User: The target is the lipoyl-binding domain of the glycine cleavage system H-like protein from Chlamydia trachomatis serovar D.

Target sequence: IVKLGLSSQMREHLGNILHIDLPSLGAFIKEGEKLCILESSKSAIEVLSPVSGEVLEVNTALEDDILPVNNATESEGWFVVLQ

Starting antibody Fv, each chain numbered sequentially: VH: EVQLVESGGGLVQPGGSLRLSCAASGFTFSDYWMNWVRQAPGKGLEWVGEIIIKKFSYTTHYAESVKGRFTISRDDSKNSLYLQMNSLKTEDTAVYYCARDEIEVFGYLVTKYGFDPWGQGTTVTVSS VL: DIVMTQTPLSLSVTPGQPASISCKSSQSRHASSIRPYLNWVLQKPGQSPQRLIYEWKNRSSGVPDRFSGSGSGTDFTLKISRVEAEDVGVYYCMQEYSPPTFGQGTKLEIK

Folding the sequences together gives this model.
């Protein structure tokens, strides 16, 4: 079981995040495949999965309020839990 | 100069096999995702498949029309991309292009800027 | 797969006049995520395709400023403010949000 999100270093590299497109609950995602898409002021960024797994939880609150991704990146700003 | 050159096209009968090559130069080939795109005579462009980089296990994806019959591979030491085509059908007749997906990678973050450059194409004719 | 639908499929334009090509995607659920992966590709007669516009609005290096891309939701537009003879060819929209797909192409000719 793995909880995935951005590290602070990754968030700083991308700058301010404006939106996230999250995967569906229950989807199976292979290592190296698209986990989610982030939109920054400059570009869209694919986040590829570092591991294979089924999506057990999705932080759906981020679709309505992106602030935790920018302000609490390694705590409330998590994206998904994989199994 | 960034360049892609396809080769290996030719005439083949239905049910036959053919292997296409794409030679890359002028950039660090191993850093970029690569694609095959085809164009049937008088028709539009159709994406065939992609292969990503070693960091992500050279994962491949294919258009449904070729899945199970075509295999994409790459040899980063030779700056070469390949398309193995098996069980060829007349509808596979096309000019085949390789194309670099212009990307940036930071960790597992990927930004895509579209296909640039494209090769000049190699012609595959599947006919009795 | 996302279907990209172009209109018109053919244009005949007097030199110096504007041209406009529409591209619509079949999916609205992820529309805001498709736009940054929307590209325009030009294939001039007898040549291989070349990237014209990336991220729906950004011109590739060397592309004249008479070309502009725009769009929102599922609707995207390529405009040429004043068509020149070297603009002849087939224009494709293309998305790489999911498995890449192309529109049918729009053939631009000089009248």

All structures and binding effects here are computed and untested by experiment.

The first mutant is heavy Tyr108Met + heavy Thr111Asn + light Tyr37His. Heavy Tyr108 pairs backbones with target Leu48, heavy Thr111 grazes the target, and light Tyr37 rests on target Ile37 and Ala44. Briefly, what happens to binding?

Advisor: It is predicted to weaken. Heavy Met108 keeps the backbone bond, but light His37 loses most of the tyrosine's packing, which may explain the decline.

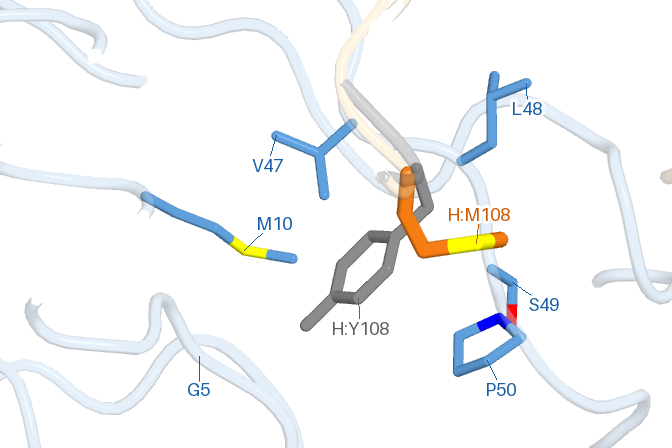
Heavy Tyr108Met near target Leu48 and Pro50, with the old side chain gray, the new one orange and target residues blue. Dashes in these pictures mark polar contacts in a single prediction; only those that persist from model to model count as bonds in the text.

User: Heavy Val110 pairs backbones with target Glu46, heavy Lys112 forms a salt bridge to it, and light Arg29 has no stable contact. Is the target held less tightly after heavy Val110His + heavy Lys112Asn + light Arg29Phe?

Advisor: Yes, far less tightly, by prediction. No reliable pose emerges, but disturbing both links to target Glu46 is a plausible cause.

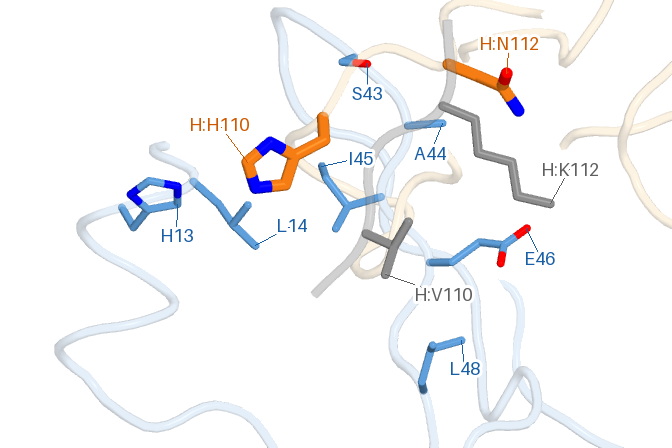
Heavy Val110His + heavy Lys112Asn, overlaid on the parent's pose near target Glu46 and Leu48.

User: Would heavy Phe106Asn + heavy Leu109Lys + light Tyr37Trp outcompete the parent? Heavy Phe106 covers target Gln9, Met10 and His13; heavy Leu109 sits among target Met10, Leu14, Ile45 and Val47; light Tyr37 meets target Ile37 and Ala44.

Advisor: No, it is expected to lose badly. Its placement is uncertain, but burying a lysine among nonpolar side chains is probably costly.

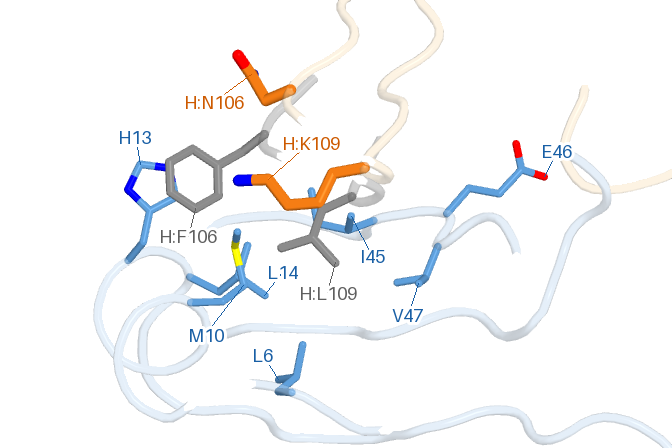
Heavy Leu109Lys + heavy Phe106Asn near target Met10, His13, Leu14 and Ile45.

User: Light His30 only brushes target Asp21. Does light His30Arg make a better or a worse binder?

Advisor: Neither; predicted binding stays comparable. Arginine lies against target Asp21 without forming a salt bridge, which may be why it adds little. The parent is unchanged.

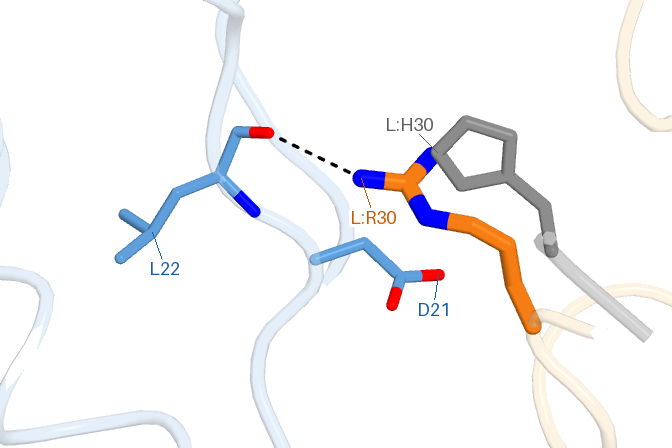
Light His30Arg beside target Asp21 and Leu22.

User: Heavy Leu109 occupies the patch of target Met10, Leu14, Ile45 and Val47. In brief, heavy Leu109Ile and binding?

Advisor: The substitution impairs it in the predictions. Isoleucine reaches target Leu6 but loses target Val47. Both side chains are hydrophobic and equal in size, so branching closer to the backbone probably fits less well here.

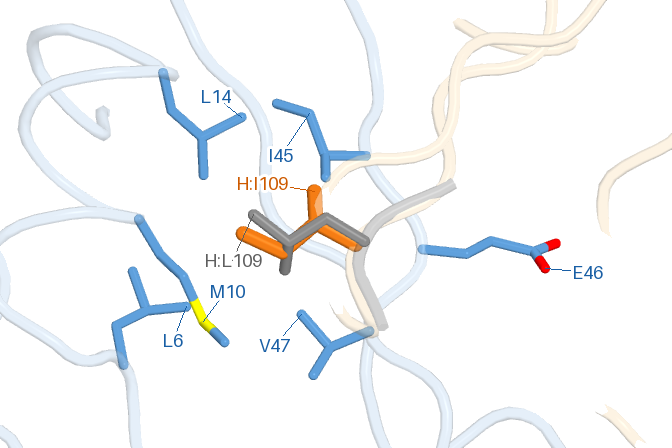
Heavy Leu109Ile among target Leu6, Met10, Leu14, Ile45 and Val47.

User: Heavy Phe56 lies on target Gly32 and Leu48, heavy Lys112 pairs with target Glu46, and light His30 skims target Asp21. Does heavy Phe56Leu + heavy Lys112Ser + light His30Arg loosen binding?

Advisor: Yes, modelled binding is much looser, with no dependable pose. The light substitution is neutral alone, and I suspect the removed salt bridge, although heavy Phe56Leu may contribute.

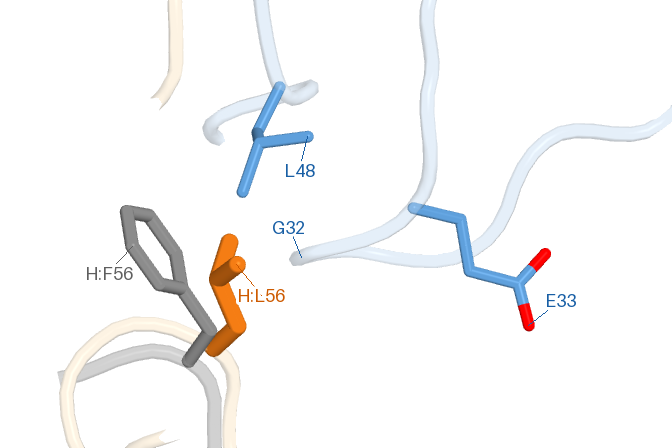
Heavy Phe56Leu, overlaid on the parent's pose near target Gly32 and Leu48.

User: Would heavy Phe106Met + light Pro36Ile beat the parent to the target? The phenylalanine touches target Gln9, Met10 and His13, and the proline touches target Ala44.

Advisor: No, the predictions suggest it would lose. Heavy Met106 gives up target Gln9, while light Ile36 adds target Glu39. A flat ring may cover the target helix better than a flexible chain, but neither substitution is tested alone.

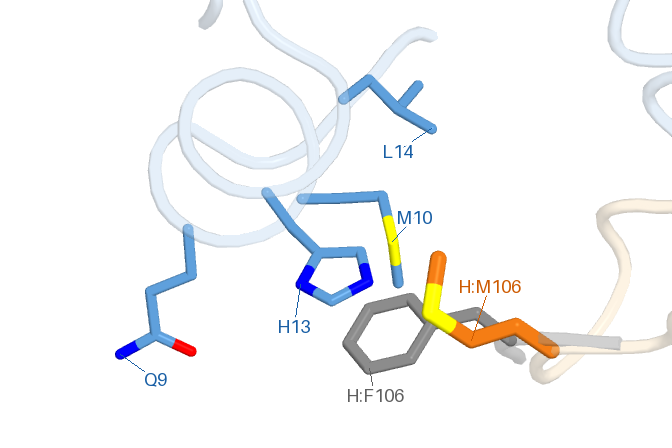
Heavy Phe106Met near target Gln9, Met10 and His13.

User: Heavy Phe56 contacts target Gly32 and Leu48, and light Glu96 scarcely reaches target Glu46. Is heavy Phe56Val + light Glu96Gln better or worse?

Advisor: Neither; it is computed to bind similarly and is not kept. Heavy Val56 loses target Leu48 and light Tyr37 loses target Ile37, perhaps offset by a new hydrogen bond from heavy Thr59 to the backbone of target Glu31.

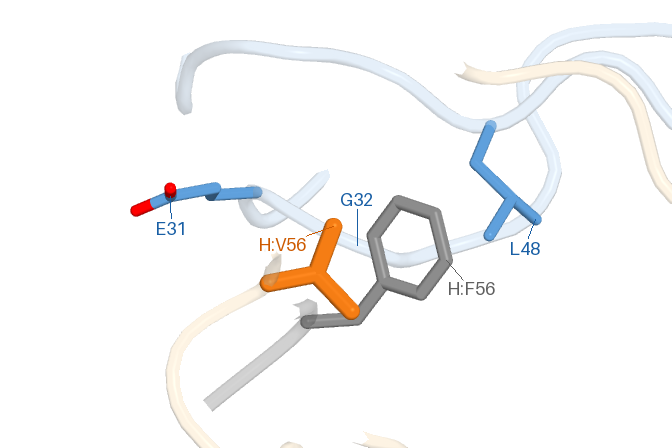
Heavy Phe56Val near target Glu31, Gly32 and Leu48.

User: Next is heavy Phe56Asp + heavy Tyr113Ala + light Tyr37Trp. On the target, the first old residue meets Gly32 and Leu48, the second grazes Ser43, and the third meets Ile37 and Ala44. The effect, briefly?

Advisor: Predicted binding suffers. Light Trp37 preserves the tyrosine's contacts, but heavy Asp56 hardly reaches the target and heavy Ala113 loses touch. A carboxylate may be unwelcome so near target Glu31 and Glu33.

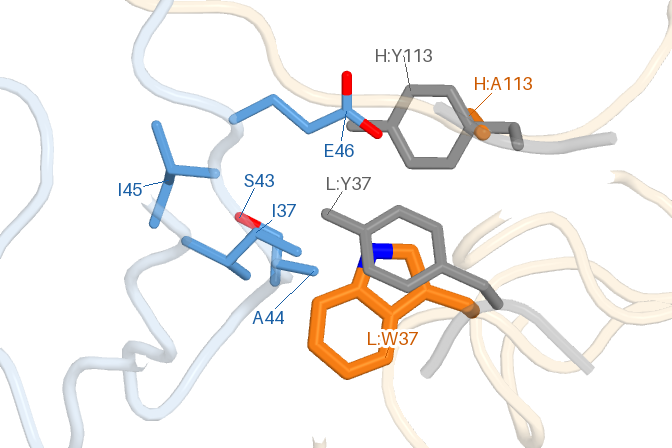
Light Tyr37Trp + heavy Tyr113Ala near target Ile37, Ser43 and Ala44.

User: Is binding less tight after heavy Ser57Val + heavy Phe106Ser + heavy Tyr113Lys? The serine brushes target Glu31, the phenylalanine covers target Gln9, Met10 and His13, and the tyrosine skims target Ser43.

Advisor: Yes, it is expected to be far less tight. Heavy Val57 settles against target Glu31, but heavy Ser106 and Lys113 make no lasting contact. Uncovering the target helix is a likely contributor.

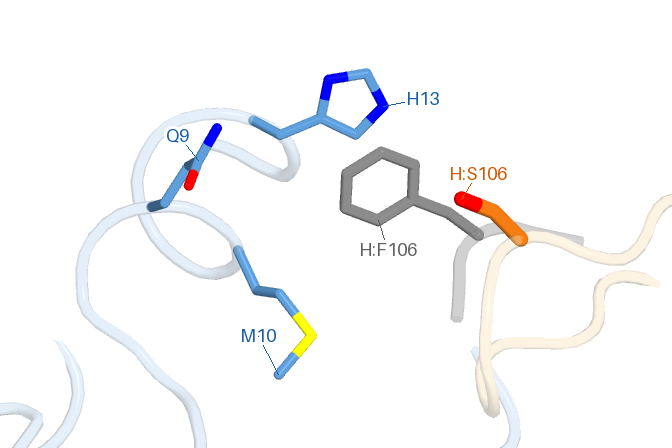
Heavy Phe106Ser near target Gln9, Met10 and His13.

User: Heavy Val110 bonds to the backbone of target Glu46 and leans on target Leu48, light His30 grazes target Asp21, and light Glu55 hydrogen-bonds to target Ser43. Could heavy Val110Asp + light His30Lys + light Glu55Val outcompete the parent?

Advisor: No, it is predicted to lose by a wide margin. Without a trustworthy pose, I can only suggest repulsion between heavy Asp110 and target Glu46, along with loss of the bond to target Ser43.

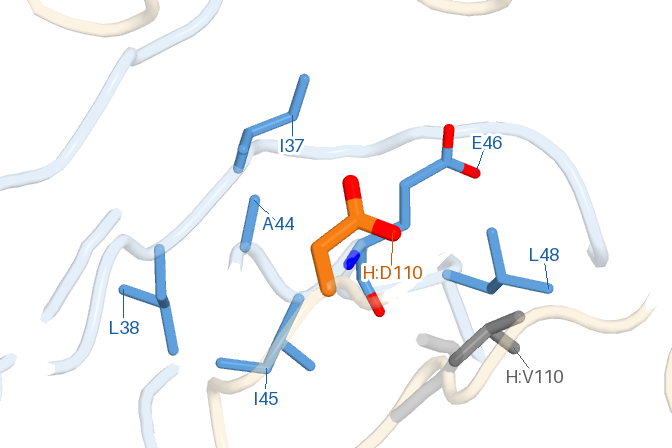
Heavy Val110Asp, overlaid on the parent's pose near target Glu46 and Leu48.

User: Heavy Phe56 rests on target Gly32 and Leu48, light Ser32 just reaches target Glu39, and light Ser33 hydrogen-bonds to target Asp21. Does heavy Phe56Trp + light Ser32Arg + light Ser33Lys bind better or worse?

Advisor: Neither; modelled binding is comparable, so the parent stays. Heavy Trp56 keeps the same partners, light Arg32 finds none, and light Lys33 touches target Asp21 without the hydrogen bond. The new charges form no salt bridges, perhaps explaining the lack of gain.

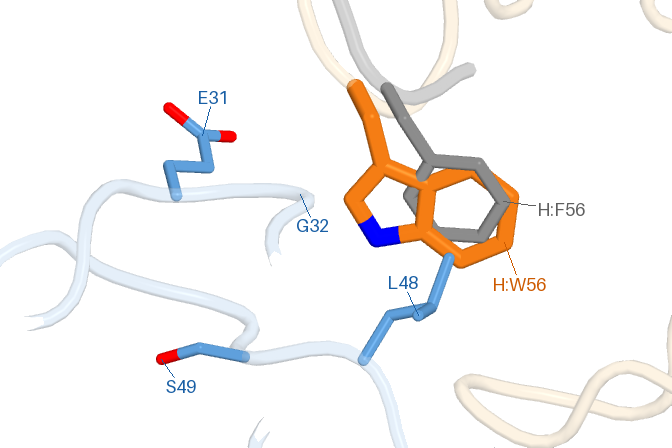
Heavy Phe56Trp near target Gly32 and Leu48.

User: Neither heavy Lys55 nor light Arg29 touches the target consistently. In short, heavy Lys55Ala + light Arg29Ser and binding?

Advisor: Predicted binding improves, and this mutant becomes the parent. Heavy Ala55 only grazes target Glu31 and light Ser29 has no stable partner, so the contacts do not explain the gain.

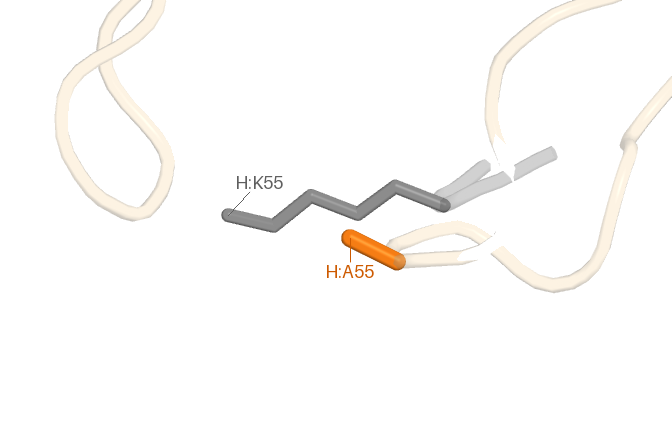
Heavy Lys55Ala, with no target residue close enough to draw.

User: In this parent, heavy Tyr108 pairs backbones with target Leu48 and touches target Pro50, light Ser33 bonds to target Asp21, and light Pro36 meets target Ala44. Is the target held less tightly after heavy Tyr108Asn + light Ser33Ile + light Pro36Lys?

Advisor: No, far more tightly in the predictions, and all three carry forward. Heavy Asn108 keeps the pairing and adds a hydrogen bond to the backbone of target Leu48. Light Lys36 lies along target Lys42, Ser43 and Ala44, forms a salt bridge with target Glu39 and bonds to the backbone of target Ser40. Target Glu39 also gains packing from light Ile33 and a hydrogen bond from light Ser32.

Satisfying these polar groups probably outweighs the lost serine bond to target Asp21, though the credit cannot be divided among the substitutions.

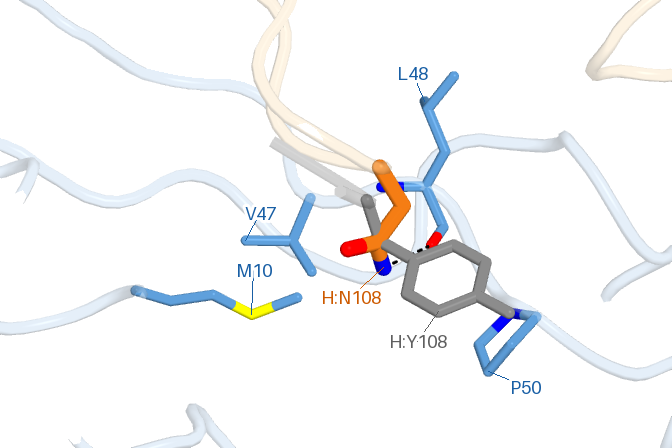
Heavy Tyr108Asn near target Val47, Leu48 and Pro50.

User: Heavy Ile52 makes only glancing contact with target Gly32. Would heavy Ile52Tyr outcompete the new parent?

Advisor: Yes, it plausibly would, according to the predictions, and it is kept. Heavy Tyr52 now presses against target Leu48, while heavy Asn108 stops packing there but retains its hydrogen bonds. The longer aromatic side chain probably covers a leucine that isoleucine cannot reach.

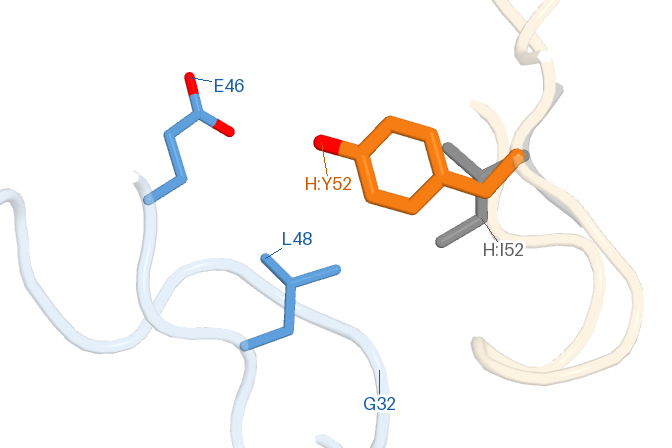
Heavy Ile52Tyr near target Gly32, Glu46 and Leu48.

User: Which design is best overall?

Advisor: The one carrying heavy Ile52Tyr + heavy Lys55Ala + heavy Tyr108Asn + light Arg29Ser + light Ser33Ile + light Pro36Lys. Its interface is confidently modelled, and it is predicted to bind far better than the start.

Final sequence: VH: EVQLVESGGGLVQPGGSLRLSCAASGFTFSDYWMNWVRQAPGKGLEWVGEIYIKAFSYTTHYAESVKGRFTISRDDSKNSLYLQMNSLKTEDTAVYYCARDEIEVFGNLVTKYGFDPWGQGTTVTVSS VL: DIVMTQTPLSLSVTPGQPASISCKSSQSSHASIIRKYLNWVLQKPGQSPQRLIYEWKNRSSGVPDRFSGSGSGTDFTLKISRVEAEDVGVYYCMQEYSPPTFGQGTKLEIK

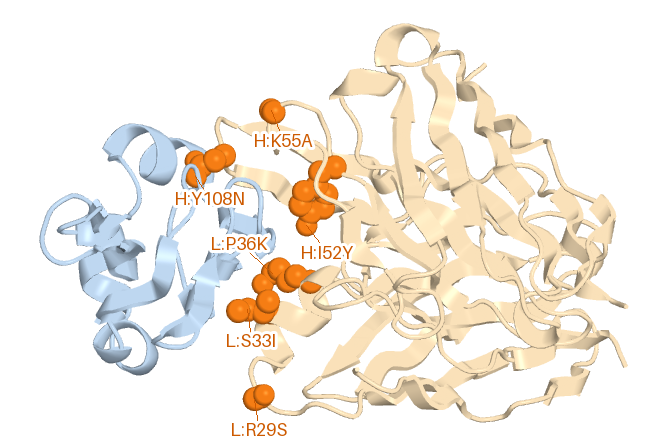
The final complex, with the target pale blue, the binder pale orange and side chains that differ from the start as orange spheres.

User: What does this target want from a binder?

Advisor: The predictions favor a heavy CDR3 that pairs with the target strand, through backbone bonds from heavy Asn108 to target Leu48 and heavy Val110 to target Glu46. Around it, they favor an aromatic ring at heavy 106 against the target helix, leucine at heavy 109 in the nonpolar patch, lysine at heavy 112 opposite target Glu46, and tyrosine at heavy 52 over target Leu48.

On the light chain, the favored design has Lys36 and Ile33 around target Glu39, with Tyr37 and Tyr97 on target Ile37. Heavy 56 looks more tolerant, accepting valine or tryptophan in combination with other changes.

The predictions argue against isoleucine at heavy 109. From combined substitutions only, they also discourage charges at heavy 109 or 110, removing the ring at heavy 106, and giving up heavy Lys112. Extra positive charge that forms no salt bridge appears to offer little.